Recognition of a DUF1488 family protein by an antibody Fv

The target was a DUF1488 family protein from Caballeronia, possibly a single domain of it. Its site comprised several helical segments and a loop, with both hydrophobic and charged side chains.

Target sequence: MSADQRGVTFVLASKYGSVECTILRATLEACFWLPPNADDAKTLKIFHDGADRIQAIALRKLLAHPAARLELTTADFLRG

Starting Fv: VH: EVQLVESGGGLVQPGKSLKLSCEASGFKFSSDLMHWVRQAPGRGLESVAYIRDDEDDLKYADAVKGRFTVSRDNAKNLLFLQMNILKSEDTAMYYCARAYEAILYWGQGTMVTVSS VL: DIQMTQSPSSLPASLGDRVTINCQASQDSNRRLNWYQQKPGKAPKLLIYYTDRLADGVPSRFSGSGSGRDSSFTISSLESEDIGSYYCQQSDSGDITFGPGTKLEIK

Structure prediction before any mutation:
Amino acid sequence: MSADQRGVTFVLASKYGSVECTILRATLEACFWLPPNADDAKTLKIFHDGADRIQAIALRKLLAHPAARLELTTADFLRG
Amino acid sequence: EVQLVESGGGLVQPGKSLKLSCEASGFKFSSDLMHWVRQAPGRGLESVAYIRDDEDDLKYADAVKGRFTVSRDNAKNLLFLQMNILKSEDTAMYYCARAYEAILYWGQGTMVTVSS
Amino acid sequence: DIQMTQSPSSLPASLGDRVTINCQASQDSNRRLNWYQQKPGKAPKLLIYYTDRLADGVPSRFSGSGSGRDSSFTISSLESEDIGSYYCQQSDSGDITFGPGTKLEIK
């Protein structure tokens, strides 16, 4: 699990294998209220606090659109 | 379903103290950013304070800094606002609000009236 | 700190009118802008979030749009139940700022 300017990259482990996922920084800002200039430590803390929901959304997206890599956008978390 | 219920409002004299509470249910309280927002009679909405899950993620409006303290008890799903040295301009409906995704979820409010 | 304006401050309108309320901020919120309706004595009710997304259960006659620092809120055909005050709100993490409000009245 790592943080950079693009977002947080993590591995989604499932009974169907492992997939590399990135949740975008803009998604963390909109949906997890991350400060826009948060450092990597703050970004990872907010990611960790929301990890159950992030992993659930990532799994849902993977099942609907199988891929070797996933990118989690704001649209993946918003209703409708 | 998300529910937020504020309590502790009332009529108090200037210079006195009052402690508001907000009881949360229907969500995981410990990781969400929580807000106190107020509205003076006939006026617009004003942010008062917010708190996440630690001391580094809290902030106060300038008008209340040094007089109000926001805190939370995650084991009991409670958010607090300790209001000291109350002034007549603090008269307002006080709302508890939860930040979740791109949305604020609001309680119904508790009225605070500061008058002699 | 973010400064926000709304126009108009008071809006008399007739049933069936198309109503537009504008909101301008001193900073771009990267689409983190919401619109609320408030009835007297009640908490604000979310109508539009993330600039242009309709909240659950909100009629489709309500819509939002915007780019950069400018946002607008539209009621396509005014109904009597739409009377109330309307606020825009943007966020920068926990720092939330509300517009001054627009009072919508039937004339």

All structures were computed, and every verdict on binding came from a prediction about the interface, not from a measurement. Binder residues carry the prefix H: (heavy chain) or L: (light chain), and target residues carry none. Numbering is sequential along each chain and follows no antibody scheme.

In the starting model, the loop residue W33 was surrounded by H:A99, H:L104, L:S91 and L:I96. Aspartates of CDR-H2 paired with K42 and K45, H:E101 paired with R53, and light-chain side chains lay against A30, T74 and L78. This design was the first current lead.

Step 1. Adding H:D53N + L:Y50K was predicted to make binding far weaker, and the pair was discarded. In CDR-H2, H:D53 had formed a salt bridge with K45 while lying near the like charge of D49. In CDR-L2, L:Y50 had covered A30, T74 and L78. The variant could not be placed reliably, so its contacts were unknown. Lysine was plausibly a poor substitute for an aromatic ring on that largely nonpolar surface, but the two mutations were not separated.

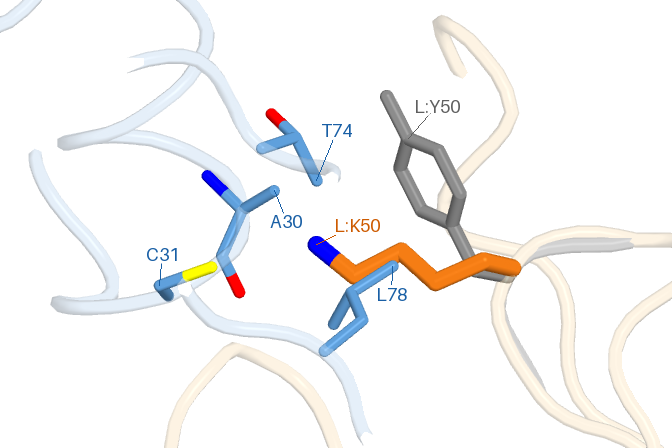
L:Y50K, superimposed on the earlier pose beside A30, C31, T74 and L78, with the old side chain gray, the new one orange and target residues blue. Each close-up shows one of several predicted models, with close polar atoms joined by dashes; the text follows the consensus of the predictions, so the two can differ.

Step 2. For the binder carrying H:S31K + L:S91R, predicted association was favored over the current lead, and both mutations were kept. In CDR-H1, a serine that had only grazed D49 became a lysine that lay against it and formed a salt bridge. In CDR-L3, arginine preserved the serine's contact with W33, reached A30, and hydrogen-bonded to the backbone of E29 and A30. H:L33 also came against W33. Either the complementary charge or the longer hydrogen-bond donor could have supplied the gain.

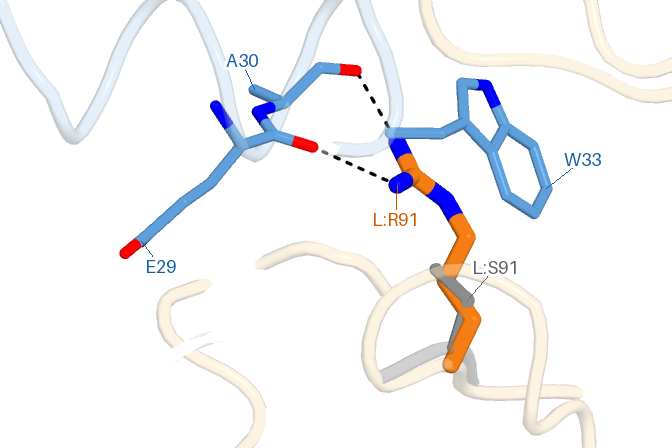
L:S91R with target residues E29, A30 and W33.

Step 3. The H:A99L + L:D92I variant was modelled as a much weaker binder than the current lead and was set aside. H:A99 in CDR-H3 had rested against W33, and L:D92 in CDR-L3 against P36. No dependable arrangement of the new complex emerged. Leucine may have crowded a space suited to a methyl group, although the replacement of the aspartate could also have been responsible.

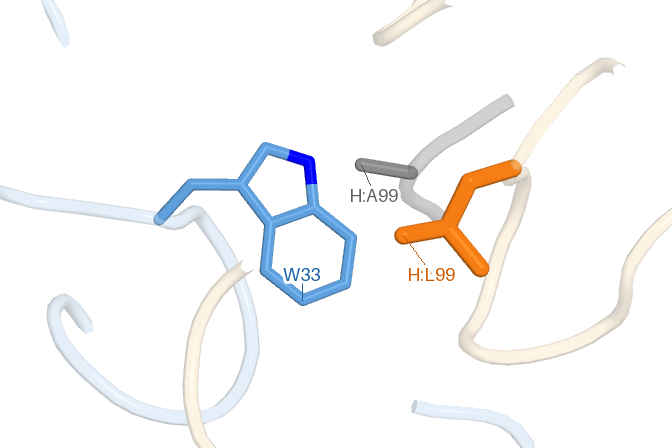
H:A99L beside the target's W33.

Step 4. Introducing H:D53T + H:D57A was expected to weaken binding greatly, so the current lead stood. These CDR-H2 aspartates had formed salt bridges with K45 and K42, respectively, and neither replacement carried a charge. The variant's position on the target was uncertain, but removing two partners of the lysine pair at once was a reasonable explanation for the loss.

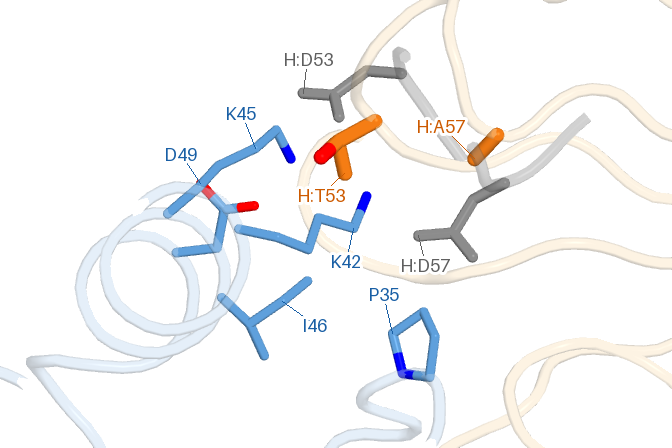
H:D53T + H:D57A, overlaid on the earlier pose with P35, K42, K45, I46 and D49.

Step 5. With H:R52Y alone, computed association was strongly disfavored relative to the current lead, and the arginine stayed. From CDR-H2 it had hydrogen-bonded to the backbone of F32 and W33 and lain against W33 and I46. Tyrosine kept the bond to W33 and touched P35 but gave up the rest. The arginine's reach and multiple donors apparently outweighed the cost of sitting near the positive K42.

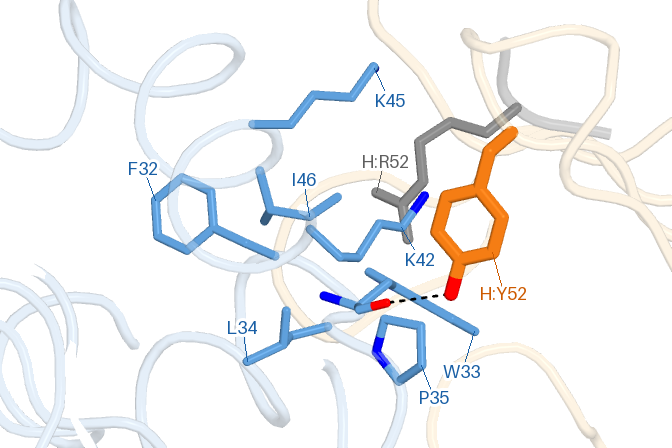
H:R52Y among F32, W33, L34, P35, K42, K45 and I46.

Step 6. The H:D56P + L:S93P variant was a weaker predicted binder than the current lead and was dropped. H:D56 in CDR-H2 had made only glancing contact with K42, and proline there made no persistent contact. L:S93 in CDR-L3 had touched P35 and hydrogen-bonded to the W33 backbone, whereas its proline replacement met E29, W33, L34 and P36. The broader contact perhaps failed to repay the lost hydrogen bond or the constraints that proline placed on either loop.

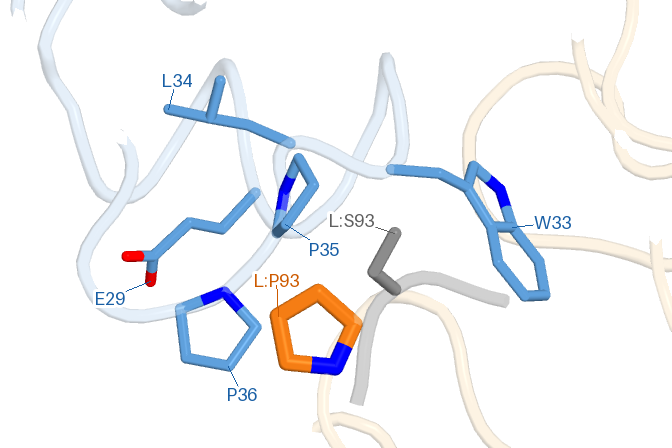
L:S93P with E29 and the target loop from W33 to P36.

Step 7. Adding H:A102F was predicted to tighten binding, and the variant became the current lead. This CDR-H3 alanine had scarcely reached A30, C31 and L78. Phenylalanine settled against all three, as well as T74 and F77. Covering this largely hydrophobic helical patch seemed to more than offset two losses elsewhere: the salt bridge from L:R32 to E29 and the hydrogen bond from L:Y49 to the R79 backbone.

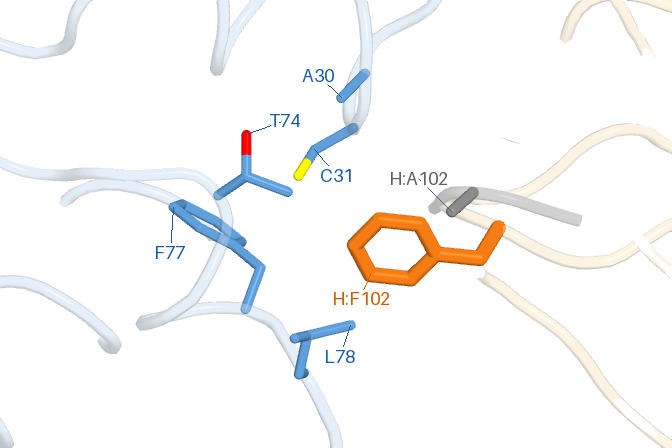
H:A102F with A30, C31, T74, F77 and L78.

Step 8. For the binder carrying H:I103S, modelled association was about on par with the current lead, and the mutation was not adopted. The CDR-H3 isoleucine had made no lasting target contact, and serine merely brushed W33. L:Y49 and L:S93 gained hydrogen bonds to the backbone of R79 and W33, respectively, while H:R52 lost its packing against W33. The position appeared peripheral to recognition.

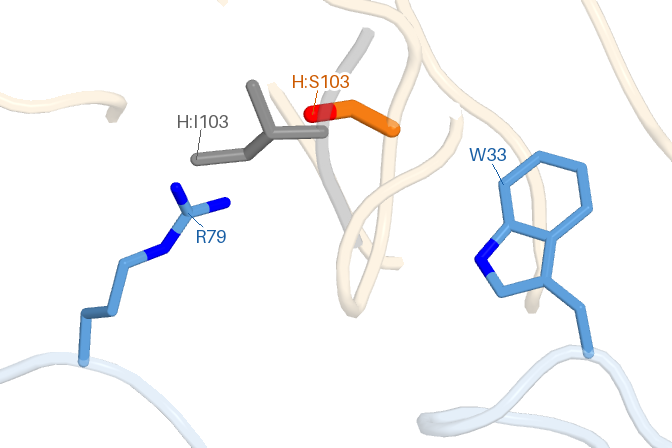
H:I103S with target residues W33 and R79.

Step 9. The H:D53S + L:G94L variant was computed to be a stronger binder than the current lead and replaced it. Serine at H:53 surrendered the salt bridge with K45 but removed a negative charge near D49. In CDR-L3, glycine had hardly touched W33, whereas leucine lay against both W33 and P35, and L:S93 lost its contact with P35. Added nonpolar packing and relief of repulsion were both plausible contributors. The result also showed that the H:D53 salt bridge was dispensable here, so its loss need not have explained steps 1 and 4.

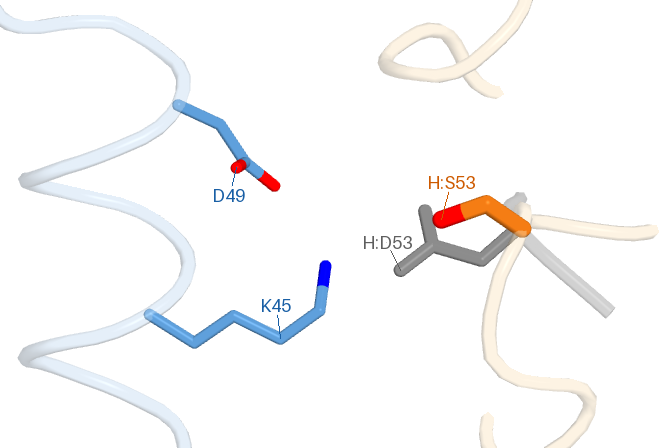
H:D53S beside K45 and D49.

Step 10. Introducing H:A99G + L:R91H was expected to make binding much weaker, and neither mutation was retained. Without the alanine methyl group, H:99 almost lost touch with W33. Histidine at L:91 still met W33 but lacked the arginine's packing against A30 and its hydrogen bonds to the E29 and A30 backbone. Both mutations removed contacts, and either could have caused the decline.

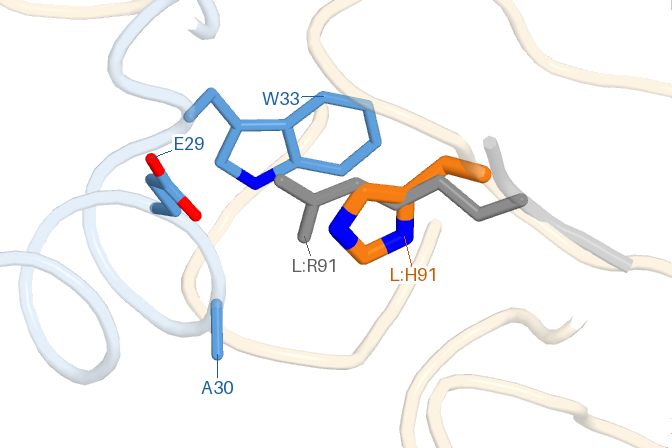
L:R91H with E29, A30 and W33.

Step 11. With H:F102I + L:R91I, predicted association was heavily disfavored, leaving the current lead unchanged. Isoleucine at H:102 kept C31 and L78 but no longer reached A30, T74 or F77. At L:91 it touched only W33, having no side-chain donor for the target backbone. H:L104 regained contact with W33. Hydrophobic character alone seemed unable to replace the breadth of the ring, the hydrogen bonds of the arginine, or both.

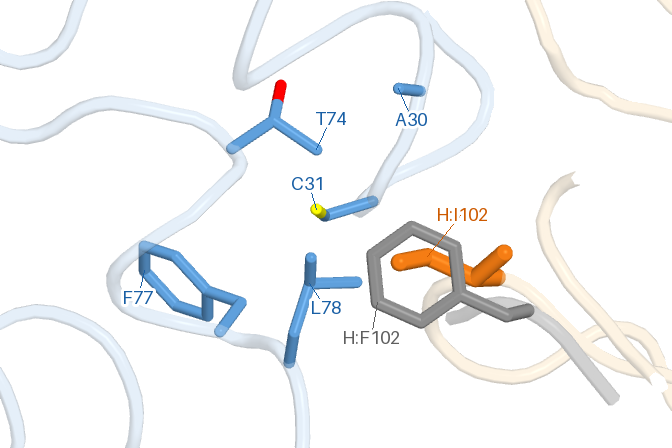
H:F102I with A30, C31, T74, F77 and L78.

Step 12. The L:R91L + L:L94F variant was modelled as a far weaker binder than the current lead and was rejected. Leucine at L:91 retained only the W33 contact, and phenylalanine at L:94 lay on P35 and P36 instead of W33 and P35. Elsewhere, H:K31 lost its salt bridge with D49 and L:S93 left P36, while H:S53 gained a hydrogen bond to D49 and H:Y100 engaged R53. The missing arginine hydrogen bonds were again a likely factor, though not an isolated one.

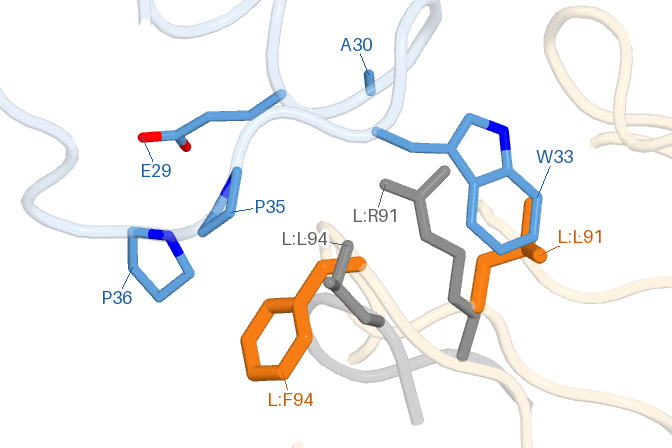
L:R91L + L:L94F with E29, A30, W33, P35 and P36.

Step 13. Adding H:E101I was predicted to weaken binding sharply, and the glutamate remained. This CDR-H3 residue had formed a salt bridge with R53 and a backbone-to-backbone hydrogen bond with C31. Isoleucine lost both, although it kept the packing against C31 and the backbone's bond to W33 and also reached F77. New salt bridges from H:D32 to R53 and from H:D54 to K45 did not compensate, and H:R98 now lay near the like charge of R53. The position appeared to need its acid more than extra nonpolar surface.

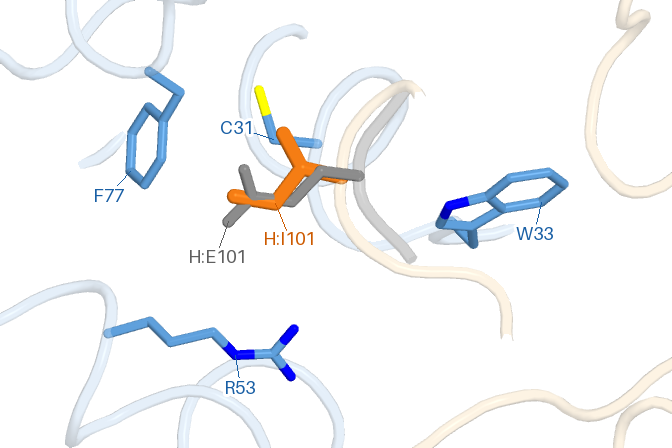
H:E101I among C31, W33, R53 and F77.

Step 14. For the binder carrying L:S93D, computed association roughly matched that of the current lead, which was retained. Serine and aspartate both rested against P36. The added charge found no partner, consistent with a CDR-L3 position that tolerated either small polar residue.

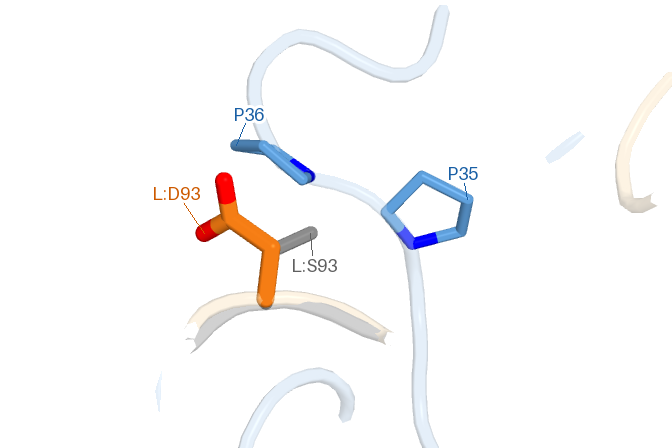
L:S93D beside P35 and P36.

Step 15. The H:A99D + L:R91Y variant was a much weaker predicted binder than the current lead and was not kept. The alanine and arginine had both flanked W33, with the arginine also bonding to the E29 and A30 backbone. No trustworthy geometry was obtained for the variant, so an unfavorable charge beside the tryptophan and a poor fit of tyrosine remained conjectures.

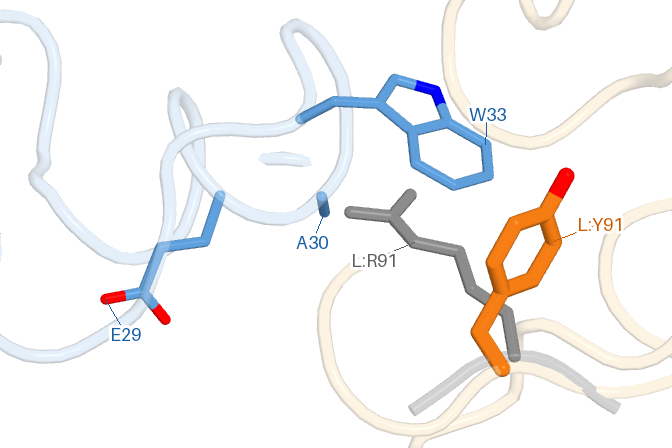
L:R91Y, placed on the earlier pose with E29, A30 and W33.

The best design overall came from step 9 and carried H:S31K + H:D53S + H:A102F + L:S91R + L:G94L. It was predicted to bind far better than the starting Fv, and its interface was modelled with confidence.

Final Fv: VH: EVQLVESGGGLVQPGKSLKLSCEASGFKFSKDLMHWVRQAPGRGLESVAYIRSDEDDLKYADAVKGRFTVSRDNAKNLLFLQMNILKSEDTAMYYCARAYEFILYWGQGTMVTVSS VL: DIQMTQSPSSLPASLGDRVTINCQASQDSNRRLNWYQQKPGKAPKLLIYYTDRLADGVPSRFSGSGSGRDSSFTISSLESEDIGSYYCQQRDSLDITFGPGTKLEIK

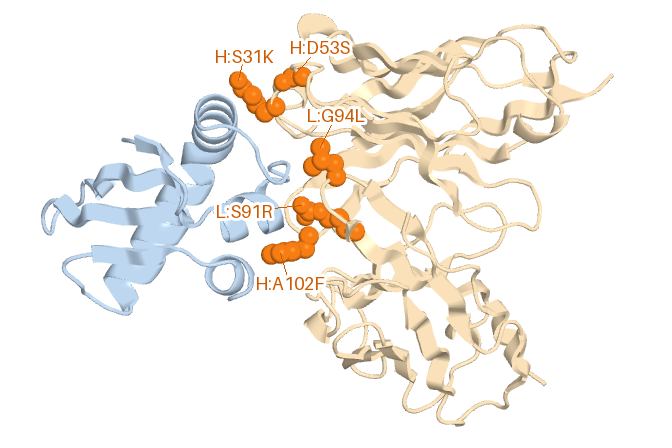
The whole final complex, with the target pale blue, the binder pale orange and side chains that differ from the start as orange spheres.

The predictions favored a binder that enclosed W33 and hydrogen-bonded to the nearby backbone. H:L33, H:A99, L:L94 and L:I96 supplied aliphatic packing, while H:R52 and L:R91 combined packing with long-reaching hydrogen-bond donors. They also favored a broad aromatic ring at H:102 on the patch formed by A30, C31, T74, F77 and L78, with L:Y50 alongside. Complementary charges completed the interface: H:E101 against R53, H:K31 against D49, and H:D54 and H:D57 against K42.

The clearest evidence, from single mutations, supported arginine at H:52, glutamate at H:101 and phenylalanine at H:102. Every replacement of L:R91 or H:A99 was strongly disfavored, though always alongside a second mutation, whereas H:103 and L:93 each tolerated a small polar substitute. The predictions argued against trading the central polar contacts for hydrophobic bulk, removing both H:D53 and H:D57, or placing prolines at H:56 and L:93 together.